# Substitutions in an antibody against a DUF2934 domain-containing protein

The target, a DUF2934 domain-containing protein from Alphaproteobacteria: MSKVIEDAKQALAHLKAGGYSLGAEWEHAHALCQDHEGEQIHDRIHALCHRIEGDIGNAAYWDRRGNQRSPEIPFEEEAALLEAQL

The starting antibody Fv: VH: EVKLEESGAELVRPGASVTLSCAASGYTFTDATIHWVKQPPVGGLEWIGTLYPDIDYTAYNQNFKGRATLTADKSSSTAYMELRSLTSEDSAVYYCTRHNPRHRSRGSVNGLDYWGQGTSVTVSS VL: DIQMTQSPSSLSASLGGKVTITCQSSQDVGRLLGWYQHKPGKGPRLLIHYISTLAPDIPSRFSGSGSGRDYSFSISNLEPEDTATYYCLQKTLFPLTFGAGTKLELK

This is the structural model for those sequences.
Amino acid sequence: MSKVIEDAKQALAHLKAGGYSLGAEWEHAHALCQDHEGEQIHDRIHALCHRIEGDIGNAAYWDRRGNQRSPEIPFEEEAALLEAQL
Amino acid sequence: EVKLEESGAELVRPGASVTLSCAASGYTFTDATIHWVKQPPVGGLEWIGTLYPDIDYTAYNQNFKGRATLTADKSSSTAYMELRSLTSEDSAVYYCTRHNPRHRSRGSVNGLDYWGQGTSVTVSS
Amino acid sequence: DIQMTQSPSSLSASLGGKVTITCQSSQDVGRLLGWYQHKPGKGPRLLIHYISTLAPDIPSRFSGSGSGRDYSFSISNLEPEDTATYYCLQKTLFPLTFGAGTKLELK
């Protein structure tokens, strides 16, 4: 499994473990996405991190970089769709 | 060092248009977003809009929608703001400023971390 | 739009003293609140982001706090260079909105 894919799975796992809220798990997920900026799946997870934070400007930036429209669904559902792409 | 160098002062007539420039250096231009902020002679700071140079995305304050246009030239690392249909209410200092969503190093700021020196626009009849 | 109500609009203080400036937002802005210093002839300067985190190279005599809708900013050990206008800014929603500003003058 590539490091890109492994780290994306870990980032999503961290978000789930943190209950899709700010905290230590969120910080770990966010840091993993920062290590892989430009990889589409990480940019999409990065956008989810900022939606959880409520930072609409940054979320929109990473949605555009990740070649997606801003999802308007629950965070857990968004995370599941992203995991299915791995 | 990050620098945002704005164009020089403008004296214009009502009804005209003006284009202000913001030349960026010291970072990769497409890594960050550019925001424009108005400071009228009386009152505080008002956000005009933002441009994401890497994807040509813009968002505007409703107060300026239809009169302001934000663009960028990636080859010269320069952002532009055009203001049209100027009135005396547009007389102000206009700042460009950046936000870096990429956070290339851990612990980077989540704010408008570098600002230009401002461009004074005077609209007089 | 999120309104930021900043007070006071102006204040005077003595060198070596302490001042506190407040902002109240019309809705919860989470941690997406910052404080900026603005001096004539210059662009604003980021002092604090994430409510209480100092920007790089900002001295610790600047501080911020708050939660919910109520935020505070303080400067201790006031120096002549602190004469400026100070603004809060929320960046949770577009349009980004500033407080009206607080003009600080040193006696």
């Amino acid at each position: 499994m590539s490091k890109v894919i492994e780290d994306a799975k870990q980032a999503l796992a961290h978000l789930k473990a943190g209950g899709y809220s700010l905290g230590a798990e969120w910080e770990h997920a966010h840091a993993l996405c920062q290590d892989h900026e430009g990889e589409q799946i990480h940019d999409r997870i990065h956008a989810l991190c900022h939606r959880i934070e409520g930072d609409i400007g940054n979320a929109a930036y990473w949605d555009r970089r990740g070649n997606q429209r801003s999802p308007e669904i629950p965070f857990e559902e968004e995370a599941a769709l992203l995991e299915a792409q791995l | 060092e990050v620098k945002l160098e704005e164009s020089g002062a403008e004296l214009v007539r009502p009804g005209a248009s003006v284009t202000l420039s913001c030349a960026a250096s010291g970072y990769t231009f497409t890594d960050a977003t550019i925001h424009w902020v108005k400071q009228p002679p009386v009152g505080g700071l008002e956000w005009i809009g933002t441009l994401y140079p890497d994807i040509d995305y813009t968002a505007y304050n409703q107060n300026f929608k239809g009169r302001a246009t934000l663009t960028a030239d990636k080859s010269s690392s320069t952002a532009y703001m055009e203001l049209r249909s100027l009135t005396s209410e547009d007389s102000a200092v206009y700042y460009c400023t950046r936000h870096n969503p990429r956070h290339r190093s851990r612990g980077s700021v989540n704010g408008l971390d570098y600002w230009g020196q401002g461009t004074s626009v005077t609209v007089s009849s | 739009d999120i309104q930021m109500t900043q007070s006071p609009s102006s204040l005077s203080a003595s060198l070596g003293g302490k001042v506190t400036i407040t902002c109240q937002s019309s809705q919860d802005v989470g941690r997406l609140l910052g404080w900026y210093q603005h001096k004539p002839g210059k662009g604003p300067r980021l002092l604090i982001h994430y409510i209480s985190t100092l920007a790089p190279d900002i001295p610790s005599r600047f501080s911020g706090s708050g939660s919910g809708r109520d935020y505070s900013f303080s400067i201790s050990n006031l120096e002549p260079e602190d004469t400026a206008t100070y603004y809060c800014l929320q960046k949770t929603l577009f349009p980004l909105t500033f407080g009206a500003g607080t003009k600080l003058e040193l006696k």

The site is mostly helical. The light chain meets an acidic stretch around target E53 and D55, CDR-H2 covers A60, Y61, R64 and R65, and CDR-H3 reaches Q34, E37, N58 and W62. Antibody residues carry H: (heavy) or L: (light) and are numbered sequentially along each chain; unprefixed residues are the target's.

All structures and outcomes here are computed predictions, untested by experiment. Each variant is made from, and compared with, the best design so far, called the incumbent.

## H:Y52→N and L:K91→Y

Together these substitutions are predicted to destabilize the complex severely. In the starting design, H:Y52 hydrogen-bonds to the G57 backbone and rests against A60 and Y61, while L:K91 forms a salt bridge with D55. The variant cannot be placed reliably, so losing either the ring or the charge is only a possible explanation.

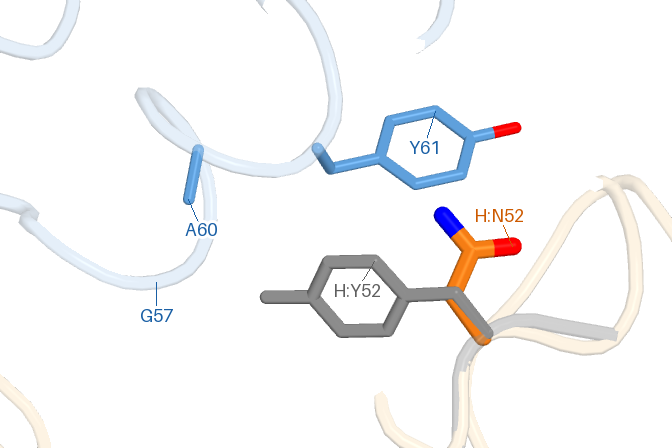
H:Y52→N overlaid on the earlier pose near G57, A60 and Y61, with the old side chain gray, the new orange and target residues blue. Only one of the repeated predictions is pictured each time, with dashes for its possible hydrogen bonds; a bond that most other predictions lack is treated as absent in the text.

## L:K91→R and L:L96→F

This pair is predicted to stabilize the complex, and the variant becomes the incumbent. The arginine keeps the positive charge but gives up the D55 salt bridge. The phenylalanine grazes I56 and G57, where leucine had no steady contact, and nearby L:F94 gains packing against I56. These shifts do not clearly explain the gain, and neither substitution can be credited alone.

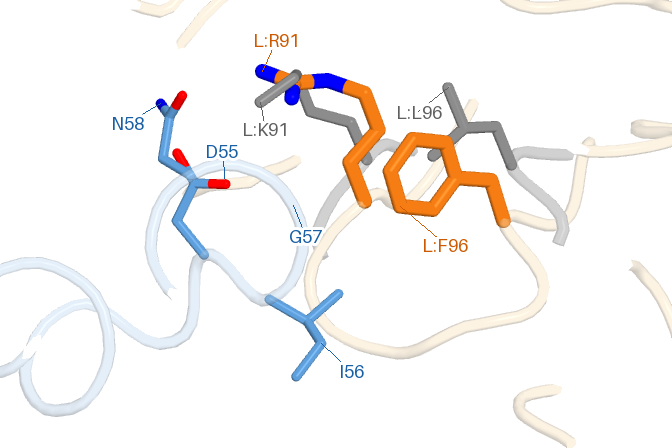
L:K91→R and L:L96→F beside target D55, I56, G57 and N58.

## L:F94→W

Tryptophan here is predicted to stabilize the complex and is carried forward. Both rings lie against I56 and G57. The larger indole plausibly covers more of the surface that glycine leaves open, outweighing a lost backbone hydrogen bond between L:T92 and I56.

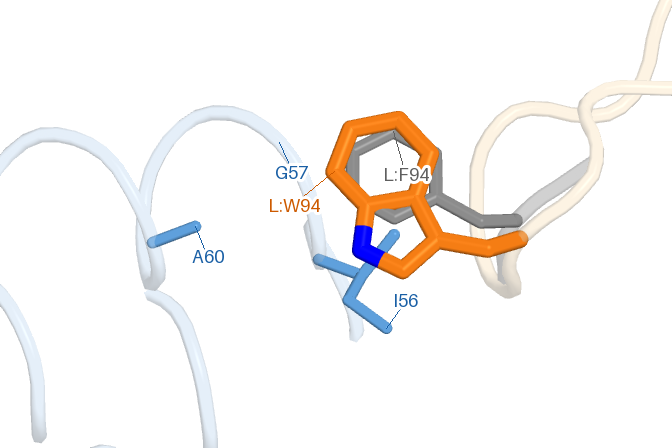
L:F94→W with target I56, G57 and A60.

## H:R102→D

Reversing this charge leaves predicted stability about the same, so the incumbent stays. Arginine hydrogen-bonds to Y61 and leans on W62, but sits near the like-charged R65. Aspartate instead hydrogen-bonds to H30, Q34, H46 and H50, and through its backbone to N58. The cost of stripping water from a carboxylate may offset these new bonds.

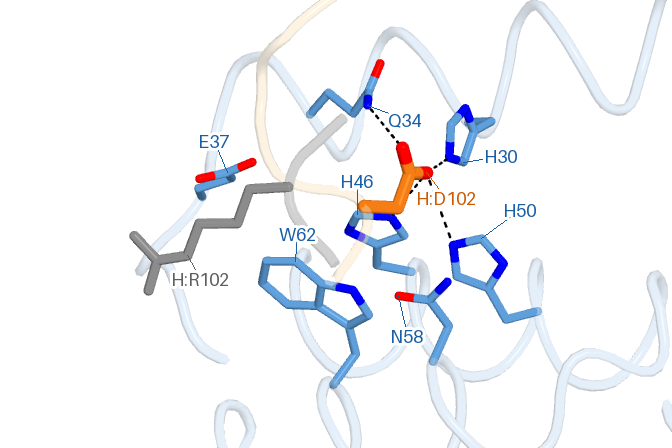
H:R102→D among target H30, Q34, H46, H50, N58 and W62.

## L:L93→E

Glutamate is predicted neither to stabilize nor to destabilize the complex appreciably, and is not kept. Either side chain only brushes I56, which suggests that this position contributes little directly.

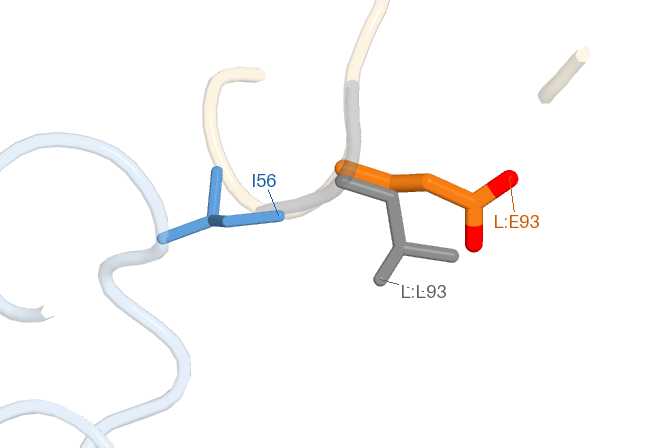
L:L93→E next to target I56.

## L:Y50→F and L:R91→G

Strong destabilization is predicted for this pair. Phenylalanine lacks the hydroxyl that hydrogen-bonds to E53, and its packing there fades too. L:R91 has only glancing target contacts, but glycine may loosen CDR-L3 and removes a positive charge near D55. The two effects cannot be separated.

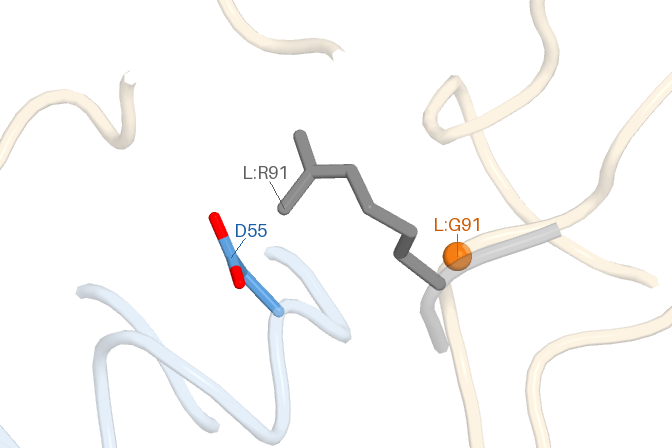
L:R91→G near target D55.

## H:R102→P and L:T92→S

These substitutions are predicted to destabilize the complex greatly. Proline touches Y61 but cannot supply arginine's hydrogen bond, and serine loses threonine's bond to the G54 backbone. The salt bridge from H:D54 to R65 also disappears, so the disturbance extends into CDR-H2.

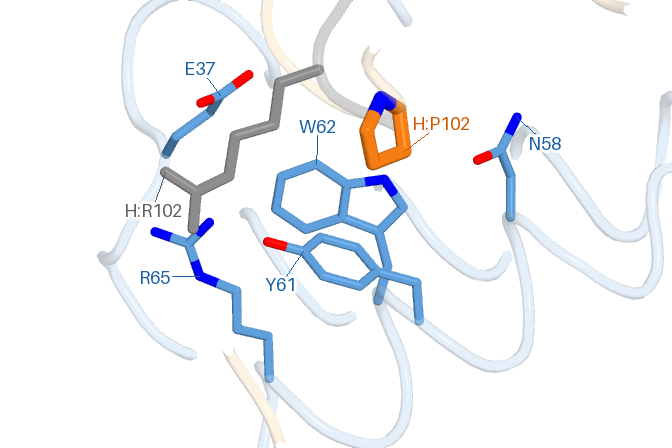
H:R102→P with target E37, N58, Y61, W62 and R65.

## H:Y52→E and H:N110→S

The prediction for this pair is a destabilized complex. Glutamate gains salt bridges with R64 and R65 but surrenders tyrosine's bond to G57 and its packing against A60. The shorter serine loses the hydrogen bond to D55. New charge pairs apparently do not repay these losses.

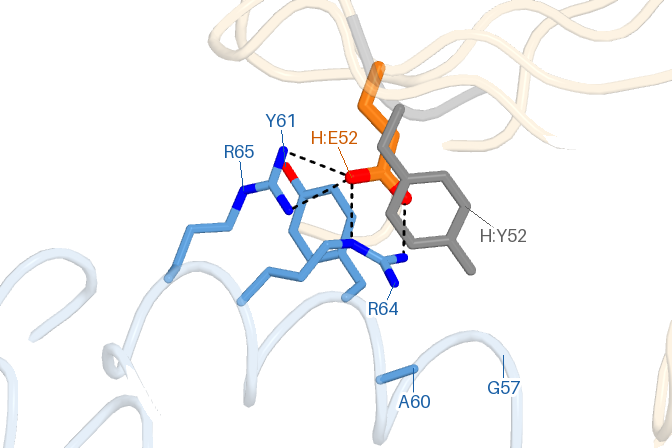
H:Y52→E amid target G57, A60, Y61, R64 and R65.

## L:R31→N and L:R91→Y

Replacing both arginines is predicted to destabilize the complex severely. In the incumbent, L:R31 lies against L22 and forms a salt bridge with E53. No dependable pose emerges for the variant, though removing positive charges beside an acidic patch is a plausible cause.

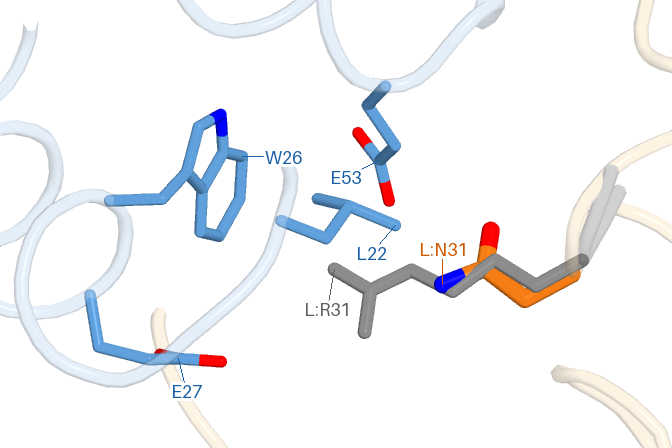
L:R31→N near target L22, W26, E27 and E53.

## H:T33→L and L:F96→H

This combination is predicted to destabilize the complex. Leucine loses threonine's faint contact with Y61, and histidine, like phenylalanine, only skims I56. The cost may be indirect: H:Y52 and H:Y57 both stop packing against A60, and L:T92 loses its bond to G54.

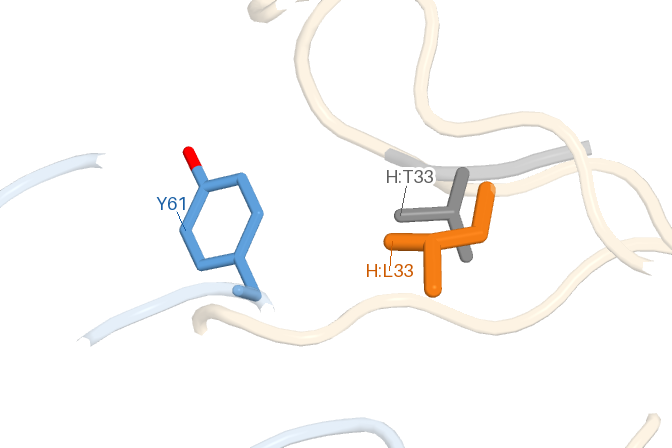
H:T33→L beside target Y61.

## H:R102→D and L:L32→I

Together these are predicted to stabilize the complex, and both enter the incumbent. Aspartate again bonds to H30, Q34, H46 and H50, while neighboring H:H103 settles against Y61 and W62. Isoleucine keeps leucine's packing with E53 and D55, though not G54. Since the aspartate alone makes little difference, the gain appears to need L:I32, by itself or in combination; its contacts do not show why.

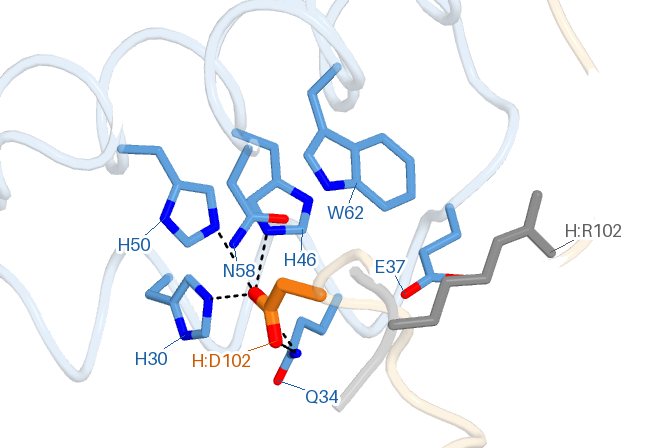
H:R102→D with target H30, Q34, H46, H50, N58 and W62.

## H:D102→R and L:T92→S

A large destabilization is predicted here. Restoring arginine gives up aspartate's hydrogen-bond network, returns a positive charge to the vicinity of R65, and accompanies the loss of H:H103 contacts with Y61. Serine keeps the G54 bond this time, but it appears in an earlier strongly destabilized variant too and may share the responsibility.

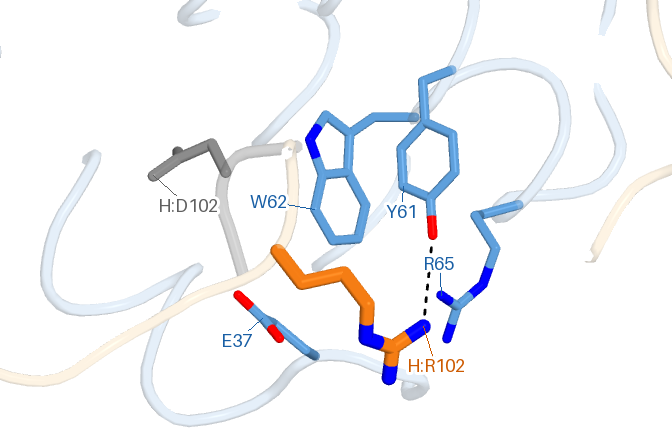
H:D102→R, with the old binder overlaid on the new pose, near target E37, Y61, W62 and R65.

## H:R104→Y

On its own, this substitution is predicted to destabilize the complex. Arginine lies along Q34, forms a salt bridge with D35 and bonds through its backbone to E37. Tyrosine merely grazes Q34 and E37, suggesting that this acidic edge prefers a flexible cation.

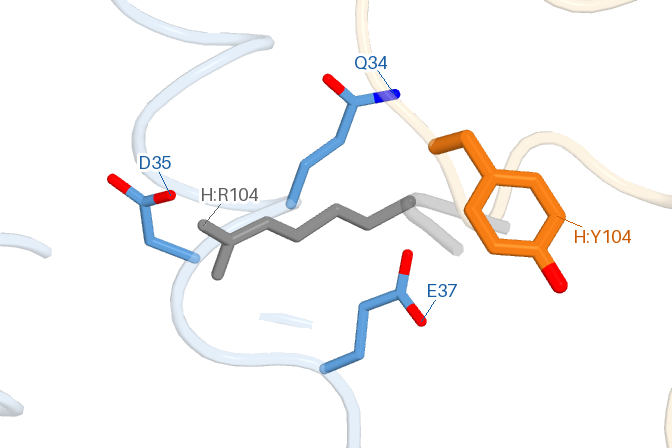
H:R104→Y beside target Q34, D35 and E37.

## H:H103→A

Trimming histidine to alanine is predicted to destabilize the complex. The imidazole hydrogen-bonds to Y61 and nestles against Y61 and W62, which the methyl group does not reproduce. H:D102 also loses its backbone bond to N58, so histidine may help position the loop.

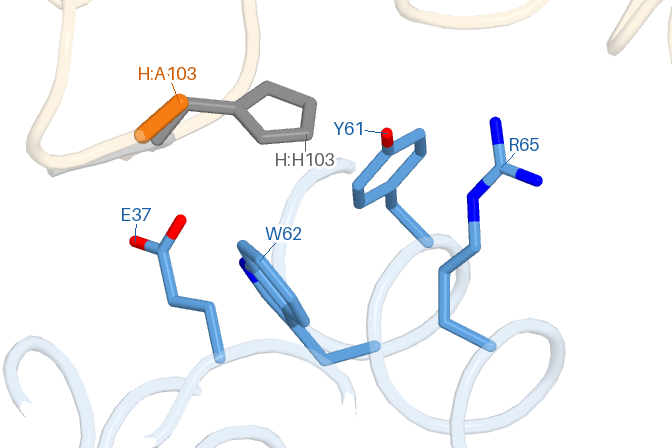
H:H103→A with target E37, Y61, W62 and R65.

## H:D102→H and L:R31→E

The complex is predicted to be greatly destabilized by this pair. Histidine bonds to E37 and Y61 in place of aspartate's partners, and the pose shifts. Glutamate still touches L22 but replaces the E53 salt bridge with a likely repulsion.

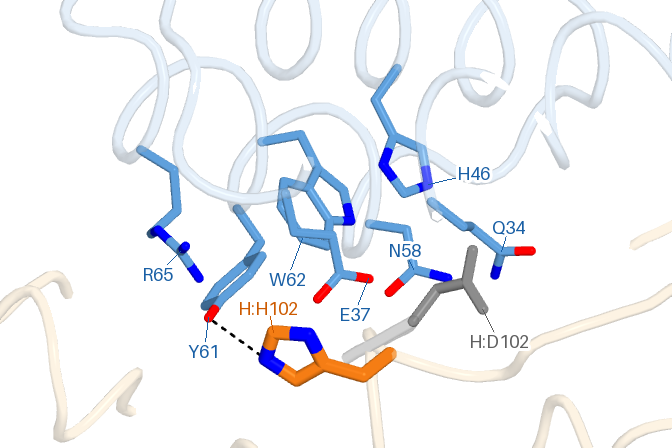
H:D102→H among target Q34, E37, H46, N58, Y61 and W62.

## L:R91→N and L:L93→Q

These two amides are predicted to destabilize the complex severely. The outgoing residues touch the target only lightly and the variant has no trustworthy pose, so contacts offer no explanation. The earlier tolerance of L:L93→E points suspicion toward the loss of L:R91.

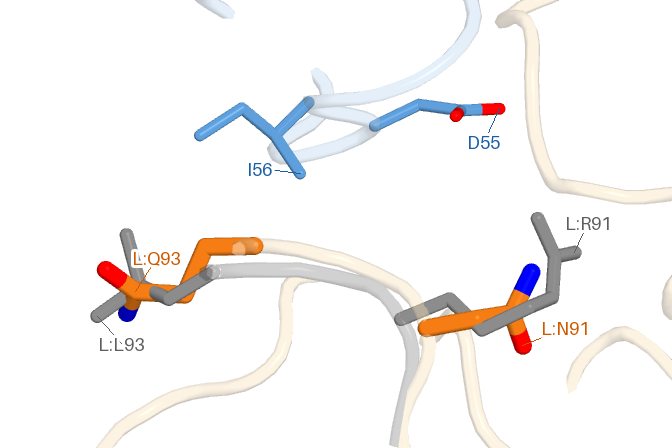
L:R91→N and L:L93→Q overlaid on the earlier pose near target D55 and I56.

## H:D54→N and H:R104→M

Neutralizing both residues is predicted to destabilize the complex. Asparagine loses the salt bridge to R65, and methionine the one to D35. Each roughly preserves its predecessor's shape, which suggests that charge matters at one or both positions.

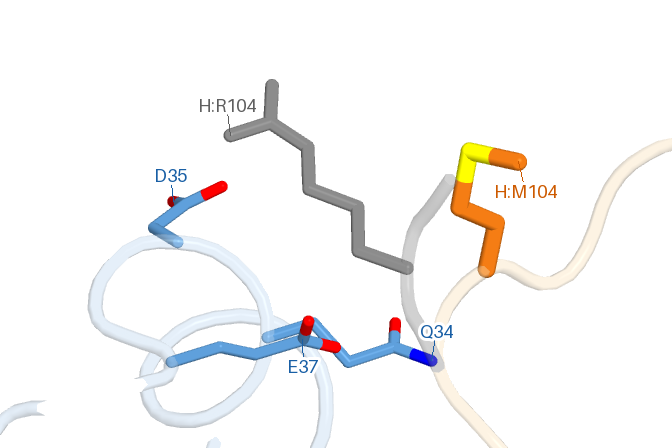
H:R104→M near target Q34, D35 and E37.

## The final design and what the target wants

The best design carries H:R102→D, L:L32→I, L:K91→R, L:F94→W and L:L96→F. It is predicted to form a far more stable complex than the starting design, with a confidently modelled interface.

Its sequence: VH: EVKLEESGAELVRPGASVTLSCAASGYTFTDATIHWVKQPPVGGLEWIGTLYPDIDYTAYNQNFKGRATLTADKSSSTAYMELRSLTSEDSAVYYCTRHNPDHRSRGSVNGLDYWGQGTSVTVSS VL: DIQMTQSPSSLSASLGGKVTITCQSSQDVGRILGWYQHKPGKGPRLLIHYISTLAPDIPSRFSGSGSGRDYSFSISNLEPEDTATYYCLQRTLWPFTFGAGTKLELK

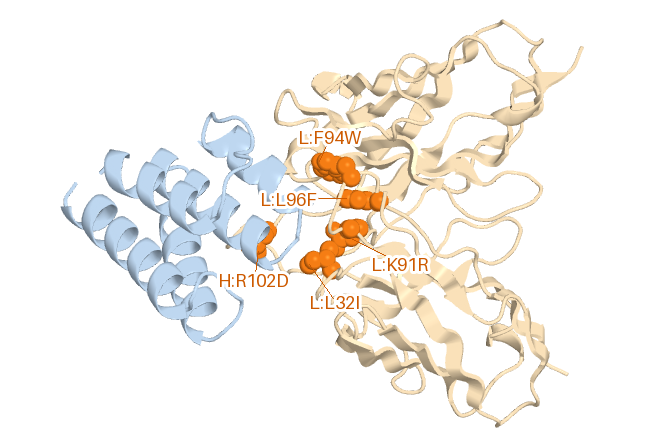
The whole final complex, with the target pale blue, the binder pale orange and side chains that differ from the start as orange spheres.

In the heavy chain, the predictions favor histidine at H:103 against Y61 and W62, and arginine at H:104 beside D35, each supported by a single substitution. Paired substitutions suggest keeping tyrosine at H:52 over G57, A60 and Y61, and aspartate at H:54 facing R65. Aspartate at H:102, engaging the target's histidine cluster, is favored in company with L:I32.

In the light chain, they favor a large aromatic at L:94 over I56 and G57. With less certainty about individual roles, they also favor L:R91 alongside L:F96, a cation at L:31 beside E53, and the hydrogen bonds of L:Y50 and L:T92.

The changes to avoid are those that remove matched charges or strip rings from around Y61. Every variant with a neutral residue at L:91 is predicted to be far less stable, although each carries a second substitution. Extra hydrogen bonds or salt bridges alone do not guarantee a better predicted complex.